# Binding beside the active-site motif of a TlpA reductase

A tryptophan stands immediately ahead of the Cys-Pro-Pro-Cys motif in the target, a bacterial TlpA family protein disulfide reductase. The binder is an 89-residue miniprotein that lies against this ring and the neighbouring loops. Every structure here is computed, and every binding outcome is inferred from those models without measurement.

Target sequence: MRKWIVLGLVVMSFGFLLTVRREPSSSVQIAPDFILPDMQGQATRLSQLKGKVVMLNIWTTWCPPCRKEMPTMETLHRRLKNSDFVMLAASQDIDGKSTVLPYLQEGGFTFPVVLDVNGEVGKKYGVTGYPETFIIDRQGQVVHHHIGYNDWALPVVETALRRLLDQGVWEPWDGGANRGEQTPIK

Starting binder: MKYFEEYREEFAEILSPEDFERVERAFERLERDGSFERFFESLEGEDDLDDEELMERFQETGGVMFSPEFLEENPGLYELLIRMLKERR

A model of the two together, with the target as the first chain:
Amino acid sequence: MRKWIVLGLVVMSFGFLLTVRREPSSSVQIAPDFILPDMQGQATRLSQLKGKVVMLNIWTTWCPPCRKEMPTMETLHRRLKNSDFVMLAASQDIDGKSTVLPYLQEGGFTFPVVLDVNGEVGKKYGVTGYPETFIIDRQGQVVHHHIGYNDWALPVVETALRRLLDQGVWEPWDGGANRGEQTPIK
Amino acid sequence: MKYFEEYREEFAEILSPEDFERVERAFERLERDGSFERFFESLEGEDDLDDEELMERFQETGGVMFSPEFLEENPGLYELLIRMLKERR
Repeated sequence: MRKWIVLGLVVMSFGFLLTVRREPSSSVQIAPDFILPDMQGQATRLSQLKGKVVMLNIWTTWCPPCRKEMPTMETLHRRLKNSDFVMLAASQDIDGKSTVLPYLQEGGFTFPVVLDVNGEVGKKYGVTGYPETFIIDRQGQVVHHHIGYNDWALPVVETALRRLLDQGVWEPWDGGANRGEQTPIK
Repeated sequence: MKYFEEYREEFAEILSPEDFERVERAFERLERDGSFERFFESLEGEDDLDDEELMERFQETGGVMFSPEFLEENPGLYELLIRMLKERR
């Protein structure tokens, strides 16, 4: 009788500890700061965008899934351009502006682009490939990390971003495909 | 995870713990959103693709391209990916 009671209490205590230790992603992640030149050579510093919601997209011109999503990014950018939302596309193209500018012109893309020719921001954010997208709230916290292609023109994406803008609440837009998962930054 | 799980130990041997978790999440997303099924469907009637053509098809249908730098930092990863894509289960 006493052995079973003690064992039961120990199991419940370990179960509680395991449950607490398994509660993922409760820690706040501050977006690593950076300075990169834009397409006009002007410095863009991420920390100077505090107070705005930033969608940081890590991409290259030669990445097929990046090219596939770019038109949907333009659509989202245009829908939200009169708000405190900033789309910021950080190119990892080694040749920088000479490669990136013709691509943007050909596609008619108007969202802000910065040049990470040395790949320092990509490494700082721990990306393993392209595209990778980080949603950063008004306080500079990473609230979402999306790996790979997405259709950014879906109305549910705009709804989630407007809720973040207006209420400071992040509720992911996915209908089950990305069920509240967040990817830690290195 | 149907496709990643069969190769989990091999990924764990090649990748650092942090990079393993990122790759695991990427494949979990691809499996959940049907990207692997679309990839294998795109191969119907085509069984003579070389490794580069196979990887290119996967990038287009799967929606993720691992960076050349990441592949260079993790020797054996490219070959593992190709082997995984060739096995139809």

A binder loop pairs backbone to backbone with the target: Gly63 with target Tyr149, Met65 with target Tyr130, and Ser67 with target Thr128. Binder Pro68 rests on the tryptophan, Trp62. Substitutions are always in the binder, and each variant is compared with the current lead, initially the starting design.

## 1. Positions 25, 59 and 66

Arginine 25 to glutamate, glutamine 59 to arginine and phenylalanine 66 to tyrosine come together. Arg25 has no steady contact, Gln59 grazes target Pro64 and Pro65, and Phe66 lies against target Thr128.

Predicted binding is reduced. The new side chains add only glancing contacts. Binder Ser67 gains a hydrogen bond, but Arg22 loses one and Met65 leaves target Pro64. No single substitution can be blamed.

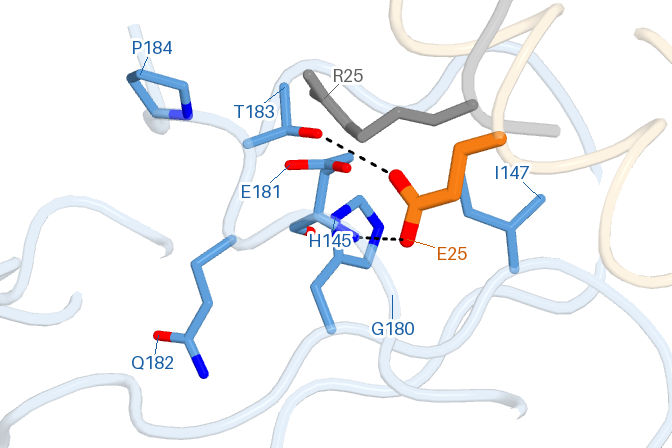
Arginine 25 to glutamate near target Ile147, Gly180 and Thr183, with the old side chain gray, the new one orange and target residues blue. Here and below, any dashes link polar atoms that lie close in one sampled model; some don't hold up in repeat predictions, and the text doesn't count them.

## 2. Positions 29, 64 and 66

This variant combines arginine 29 to serine, valine 64 to methionine and phenylalanine 66 to asparagine. Arg29 and Val64 brush target Ile147 and nearby residues, while Phe66 covers target Thr128.

The set is expected to hurt severely. The model cannot place the binder reliably, so there are no new contacts to interpret.

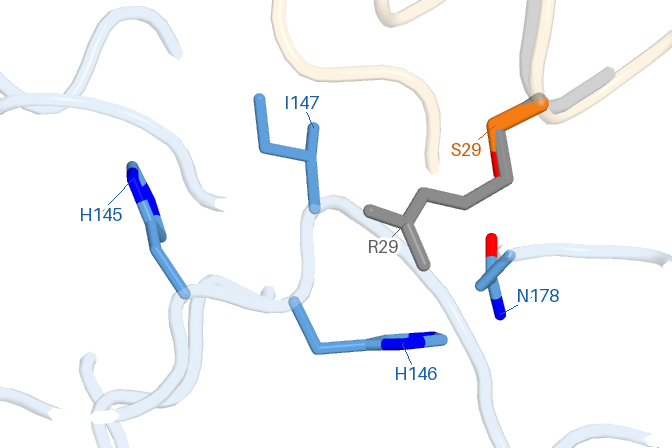
Arginine 29 to serine, overlaid on the earlier pose near target His146, Ile147 and Asn178.

## 3. Positions 22, 32 and 70

The substitutions are arginine 22 to asparagine, arginine 32 to lysine and phenylalanine 70 to asparagine. Arg22 hydrogen-bonds to the backbone of target Tyr125 and Gly126, Arg32 skims target Ala177 and Glu181, and Phe70 sits on target Thr128.

Predicted binding falls. Asn22 keeps only the Gly126 bond, and although Asn70 still meets Thr128, binder Phe66 no longer does. Poorer nonpolar cover of that threonine may contribute.

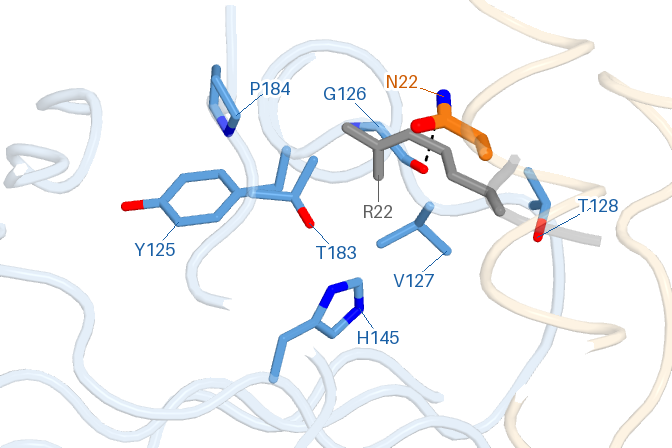
Arginine 22 to asparagine beside target Tyr125, Gly126 and Thr128.

## 4. Positions 64, 66 and 82

Valine 64 to tyrosine joins phenylalanine 66 to proline and isoleucine 82 to valine. Val64 lightly touches target Pro65, Tyr130, Ile147 and Gly148, Phe66 rests on target Thr128, and Ile82 has no lasting contact.

Predicted binding is improved, and all three enter the current lead. Tyr64 hydrogen-bonds to target Thr128, Glu132 and the Gly129 backbone, and nestles against Gly129, Tyr130, Glu132, Ile147 and Gly148. Pro66 makes only slight contact and Val82 none. A ring tipped with a hydroxyl suits this partly polar niche, making tyrosine the likeliest contributor, although it is not introduced alone.

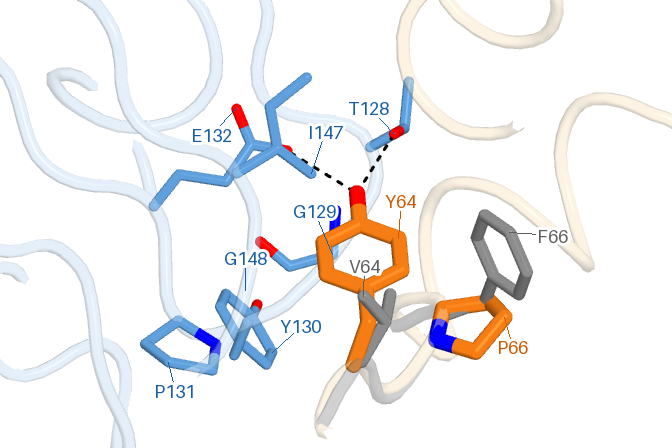
Valine 64 to tyrosine and phenylalanine 66 to proline, with target Thr128, Gly129, Tyr130, Glu132 and Ile147.

## 5. Position 28

Glutamate 28 to lysine reverses a charge that just reaches target Thr183.

The change is expected to hurt. Lys28 finds no steady partner, and the pose shifts, bringing binder Ala26 onto target Ile147. These contacts do not explain the loss.

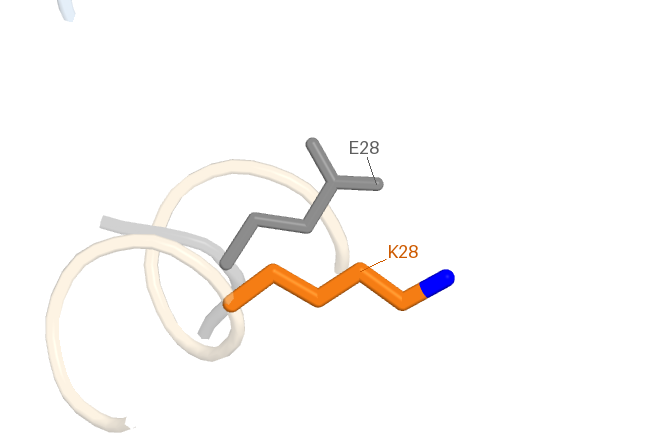
Glutamate 28 to lysine, with the old binder overlaid on the new pose and no target residue close enough to draw.

## 6. Position 31

Glutamate 31 to glycine removes a helix 2 side chain that has no stable target contact.

Predicted binding is reduced, even though binder Arg29 gains contact with target Gly148. Gly31 is also clear of the target, so the cost may come from glycine's tendency to destabilize helices.

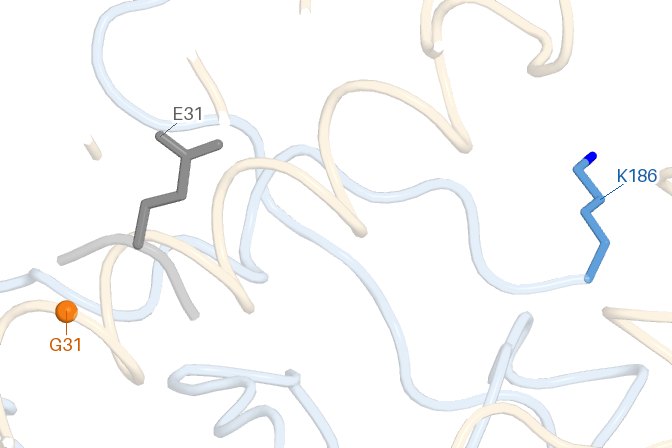
Glutamate 31 to glycine, shown with target Lys186.

## 7. Position 65

Methionine 65 to tyrosine replaces the side chain lying across target Trp62 and Cys63.

Predicted binding drops sharply. Tyr65 retains Trp62 and the backbone bond to target Tyr130, but trades Cys63 for target Pro64. A rigid ring probably cannot follow this surface as flexible methionine does.

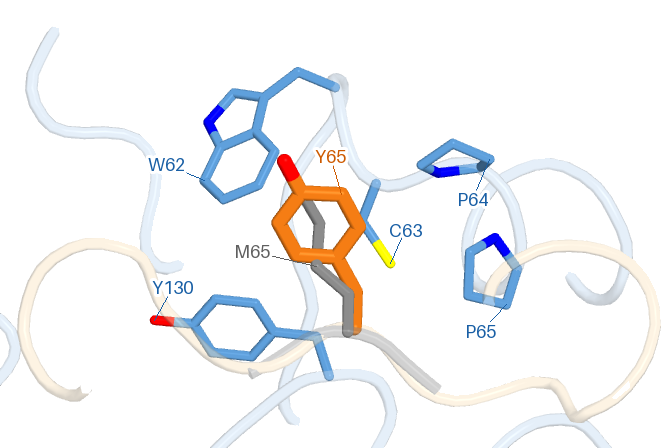
Methionine 65 to tyrosine against target Trp62, Cys63, Pro64 and Tyr130.

## 8. Position 29

Next is arginine 29 to valine. In the current lead, Arg29 leans on target Ile147 and hydrogen-bonds to target His146 and the backbone of Ile147 and Tyr149.

The substitution is expected to help and is carried forward. Val29 keeps only the Ile147 packing. A compact hydrocarbon plausibly suits isoleucine, while arginine's hydrogen bonds may not repay the cost of immobilizing it and stripping away its water.

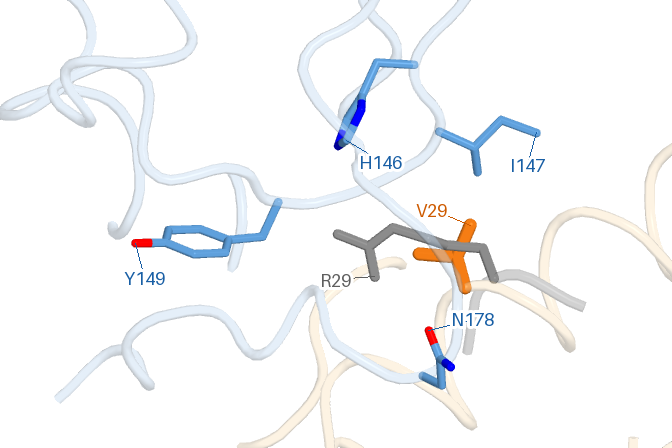
Arginine 29 to valine near target His146, Ile147 and Tyr149.

## 9. Position 26

Alanine 26 to valine enlarges a residue that scarcely reaches target Ile147.

Predicted binding improves, and this becomes the current lead. Val26 now presses on Ile147, one helical turn from binder Val29, and binder Met65 gains contact with target Tyr130. The two extra methyl groups probably fill a gap.

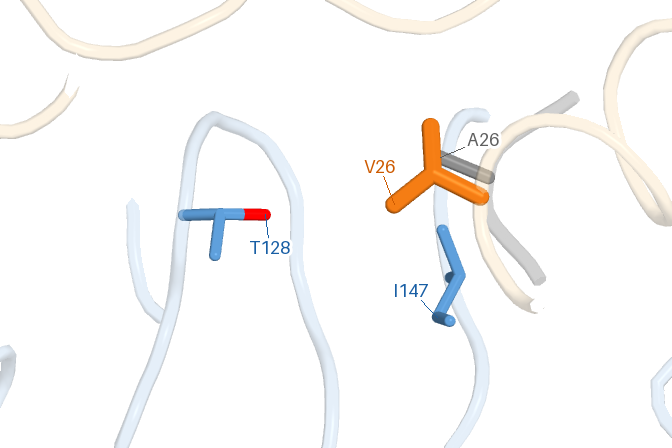
Alanine 26 to valine beside target Thr128 and Ile147.

## 10. Position 25

Arginine 25 to tryptophan alters a residue that now hydrogen-bonds to target His145 and lies against target Ile147.

Predicted binding is essentially unchanged, and Arg25 stays. The indole spreads over target His145, Ile147, Arg179 and Gly180, but binder Val26 loses Ile147 and binder Arg22 stops packing against target Gly126. Binder Arg38 also nears the like charge of target Lys68. Gains and losses appear to cancel.

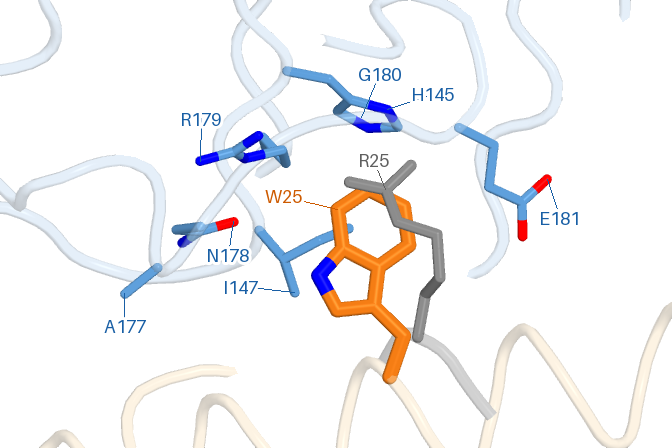
Arginine 25 to tryptophan among target His145, Ile147, Arg179 and Gly180.

## 11. Position 65

Methionine 65 to tryptophan changes a side chain now touching target Trp62, Cys63 and Tyr130.

Predicted binding weakens. Trp65 keeps the backbone bond but loses all three packing contacts, and binder Glu60 leaves target Pro64. As with tyrosine, the ring's shape seems a poor fit.

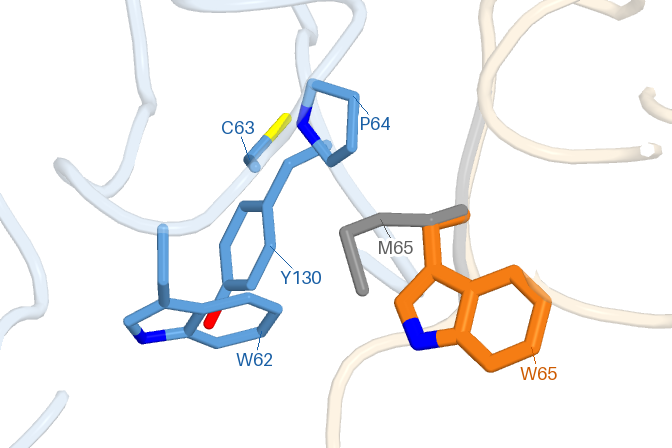
Methionine 65 to tryptophan near target Trp62, Cys63 and Tyr130.

## 12. Positions 18, 65 and 67

Here glutamate 18 to aspartate accompanies methionine 65 to phenylalanine and serine 67 to methionine. Glu18 rests on target Lys186, Met65 on target Trp62, Cys63 and Tyr130, and Ser67 on target Tyr130.

Predicted binding is greatly reduced. Asp18 loses the lysine, Met67 adds packing with target Val127 and Thr128, and Phe65 keeps Trp62 while moving toward target Pro64 and Pro65. The blame cannot be divided, but once again an aromatic at 65 forfeits Cys63.

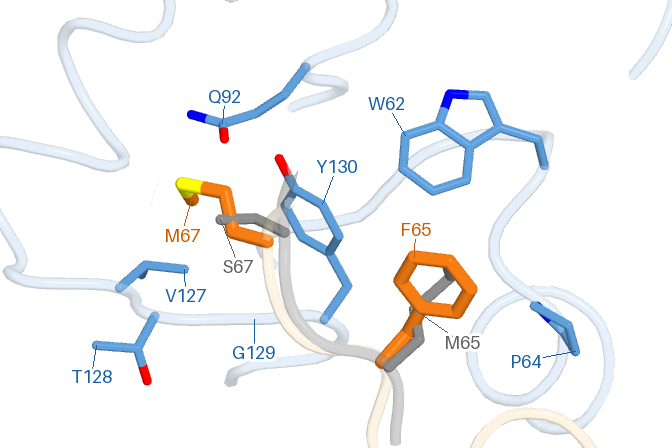
Methionine 65 to phenylalanine and serine 67 to methionine, with target Trp62, Pro64, Val127, Thr128 and Tyr130.

## 13. Positions 59 and 70

Glutamine 59 to alanine is paired with phenylalanine 70 to leucine. Gln59 skirts target Pro64 and Pro65, and Phe70 covers target Thr128.

The pair is expected to help, and both join the current lead. Ala59 just brushes Pro65, Leu70 stays on Thr128, and binder Ser67 gains a hydrogen bond to that threonine's backbone, while a few contacts elsewhere lapse. Smaller side chains may let the loop settle better, though either substitution could be responsible.

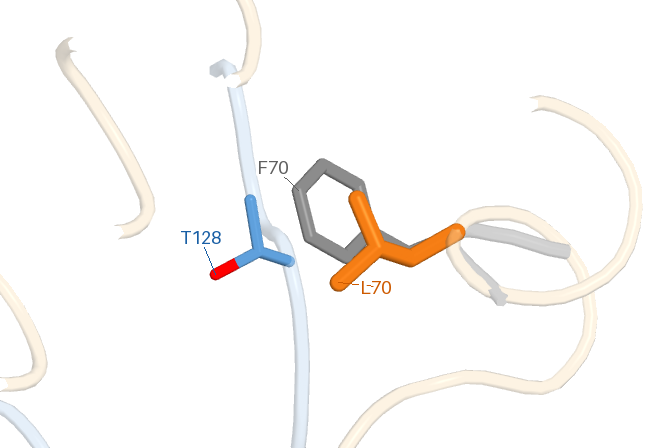
Phenylalanine 70 to leucine at target Thr128.

## 14. Positions 29, 72 and 82

This variant carries valine 29 to arginine, glutamate 72 to arginine and valine 82 to isoleucine. Val29 lies against target Ile147 and Asn178, and the other two have no steady contacts.

Predicted binding declines. Arg29 merely grazes target Ile147 and Arg179, while positions 72 and 82 remain out of contact. Losing the valine's packing is the likely cause, consistent with variant 8.

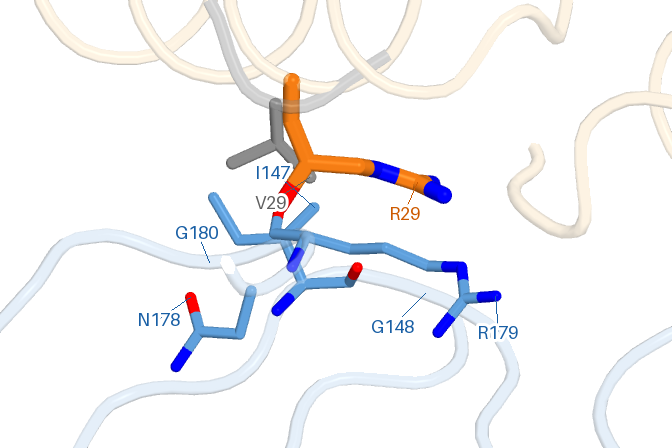
Valine 29 to arginine near target Ile147, Asn178 and Arg179.

## 15. Position 64

Tyrosine 64 to arginine replaces the ring that hydrogen-bonds to target Thr128, Gly129 and Glu132 and fits between target Tyr130 and Ile147.

Predicted binding suffers badly. Arg64 forms a salt bridge with Glu132 and still bonds to Thr128, but loses the Gly129 bond and the packing against Tyr130 and Glu132. Complementary charge apparently cannot replace the ring's fit.

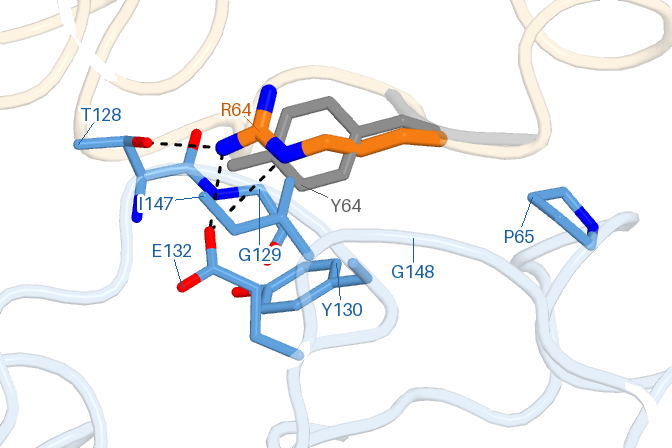
Tyrosine 64 to arginine among target Thr128, Gly129, Tyr130 and Glu132.

## What the predictions favor

The best design is variant 13, with a confidently modelled interface and far better predicted binding than the start. It carries Val26, Val29, Ala59, Tyr64, Pro66, Leu70 and Val82.

Final binder: MKYFEEYREEFAEILSPEDFERVERVFEVLERDGSFERFFESLEGEDDLDDEELMERFAETGGYMPSPELLEENPGLYELLVRMLKERR

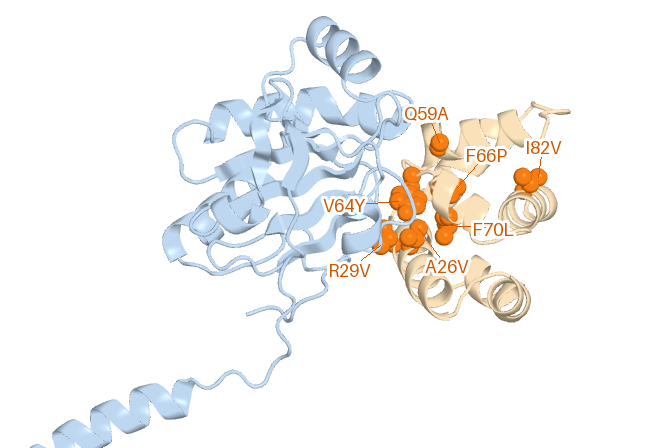
The final complex, with the target pale blue, the binder pale orange and side chains that differ from the start as orange spheres.

The predictions favor a binder loop whose backbone at 63, 65 and 67 pairs with target Tyr149, Tyr130 and Thr128. Within it, position 64 wants tyrosine, which combines packing with hydrogen bonds around target Glu132. Position 65 wants flexible methionine across target Trp62 and Cys63.

Around that loop, the models prefer compact nonpolar residues: valines at 26 and 29 against target Ile147 and, less certainly, leucine at 70 on target Thr128. They argue against aromatics at 65, arginine at 29 or 64, lysine at 28 and glycine at 31, while extra bulk at 25 brings no predicted gain.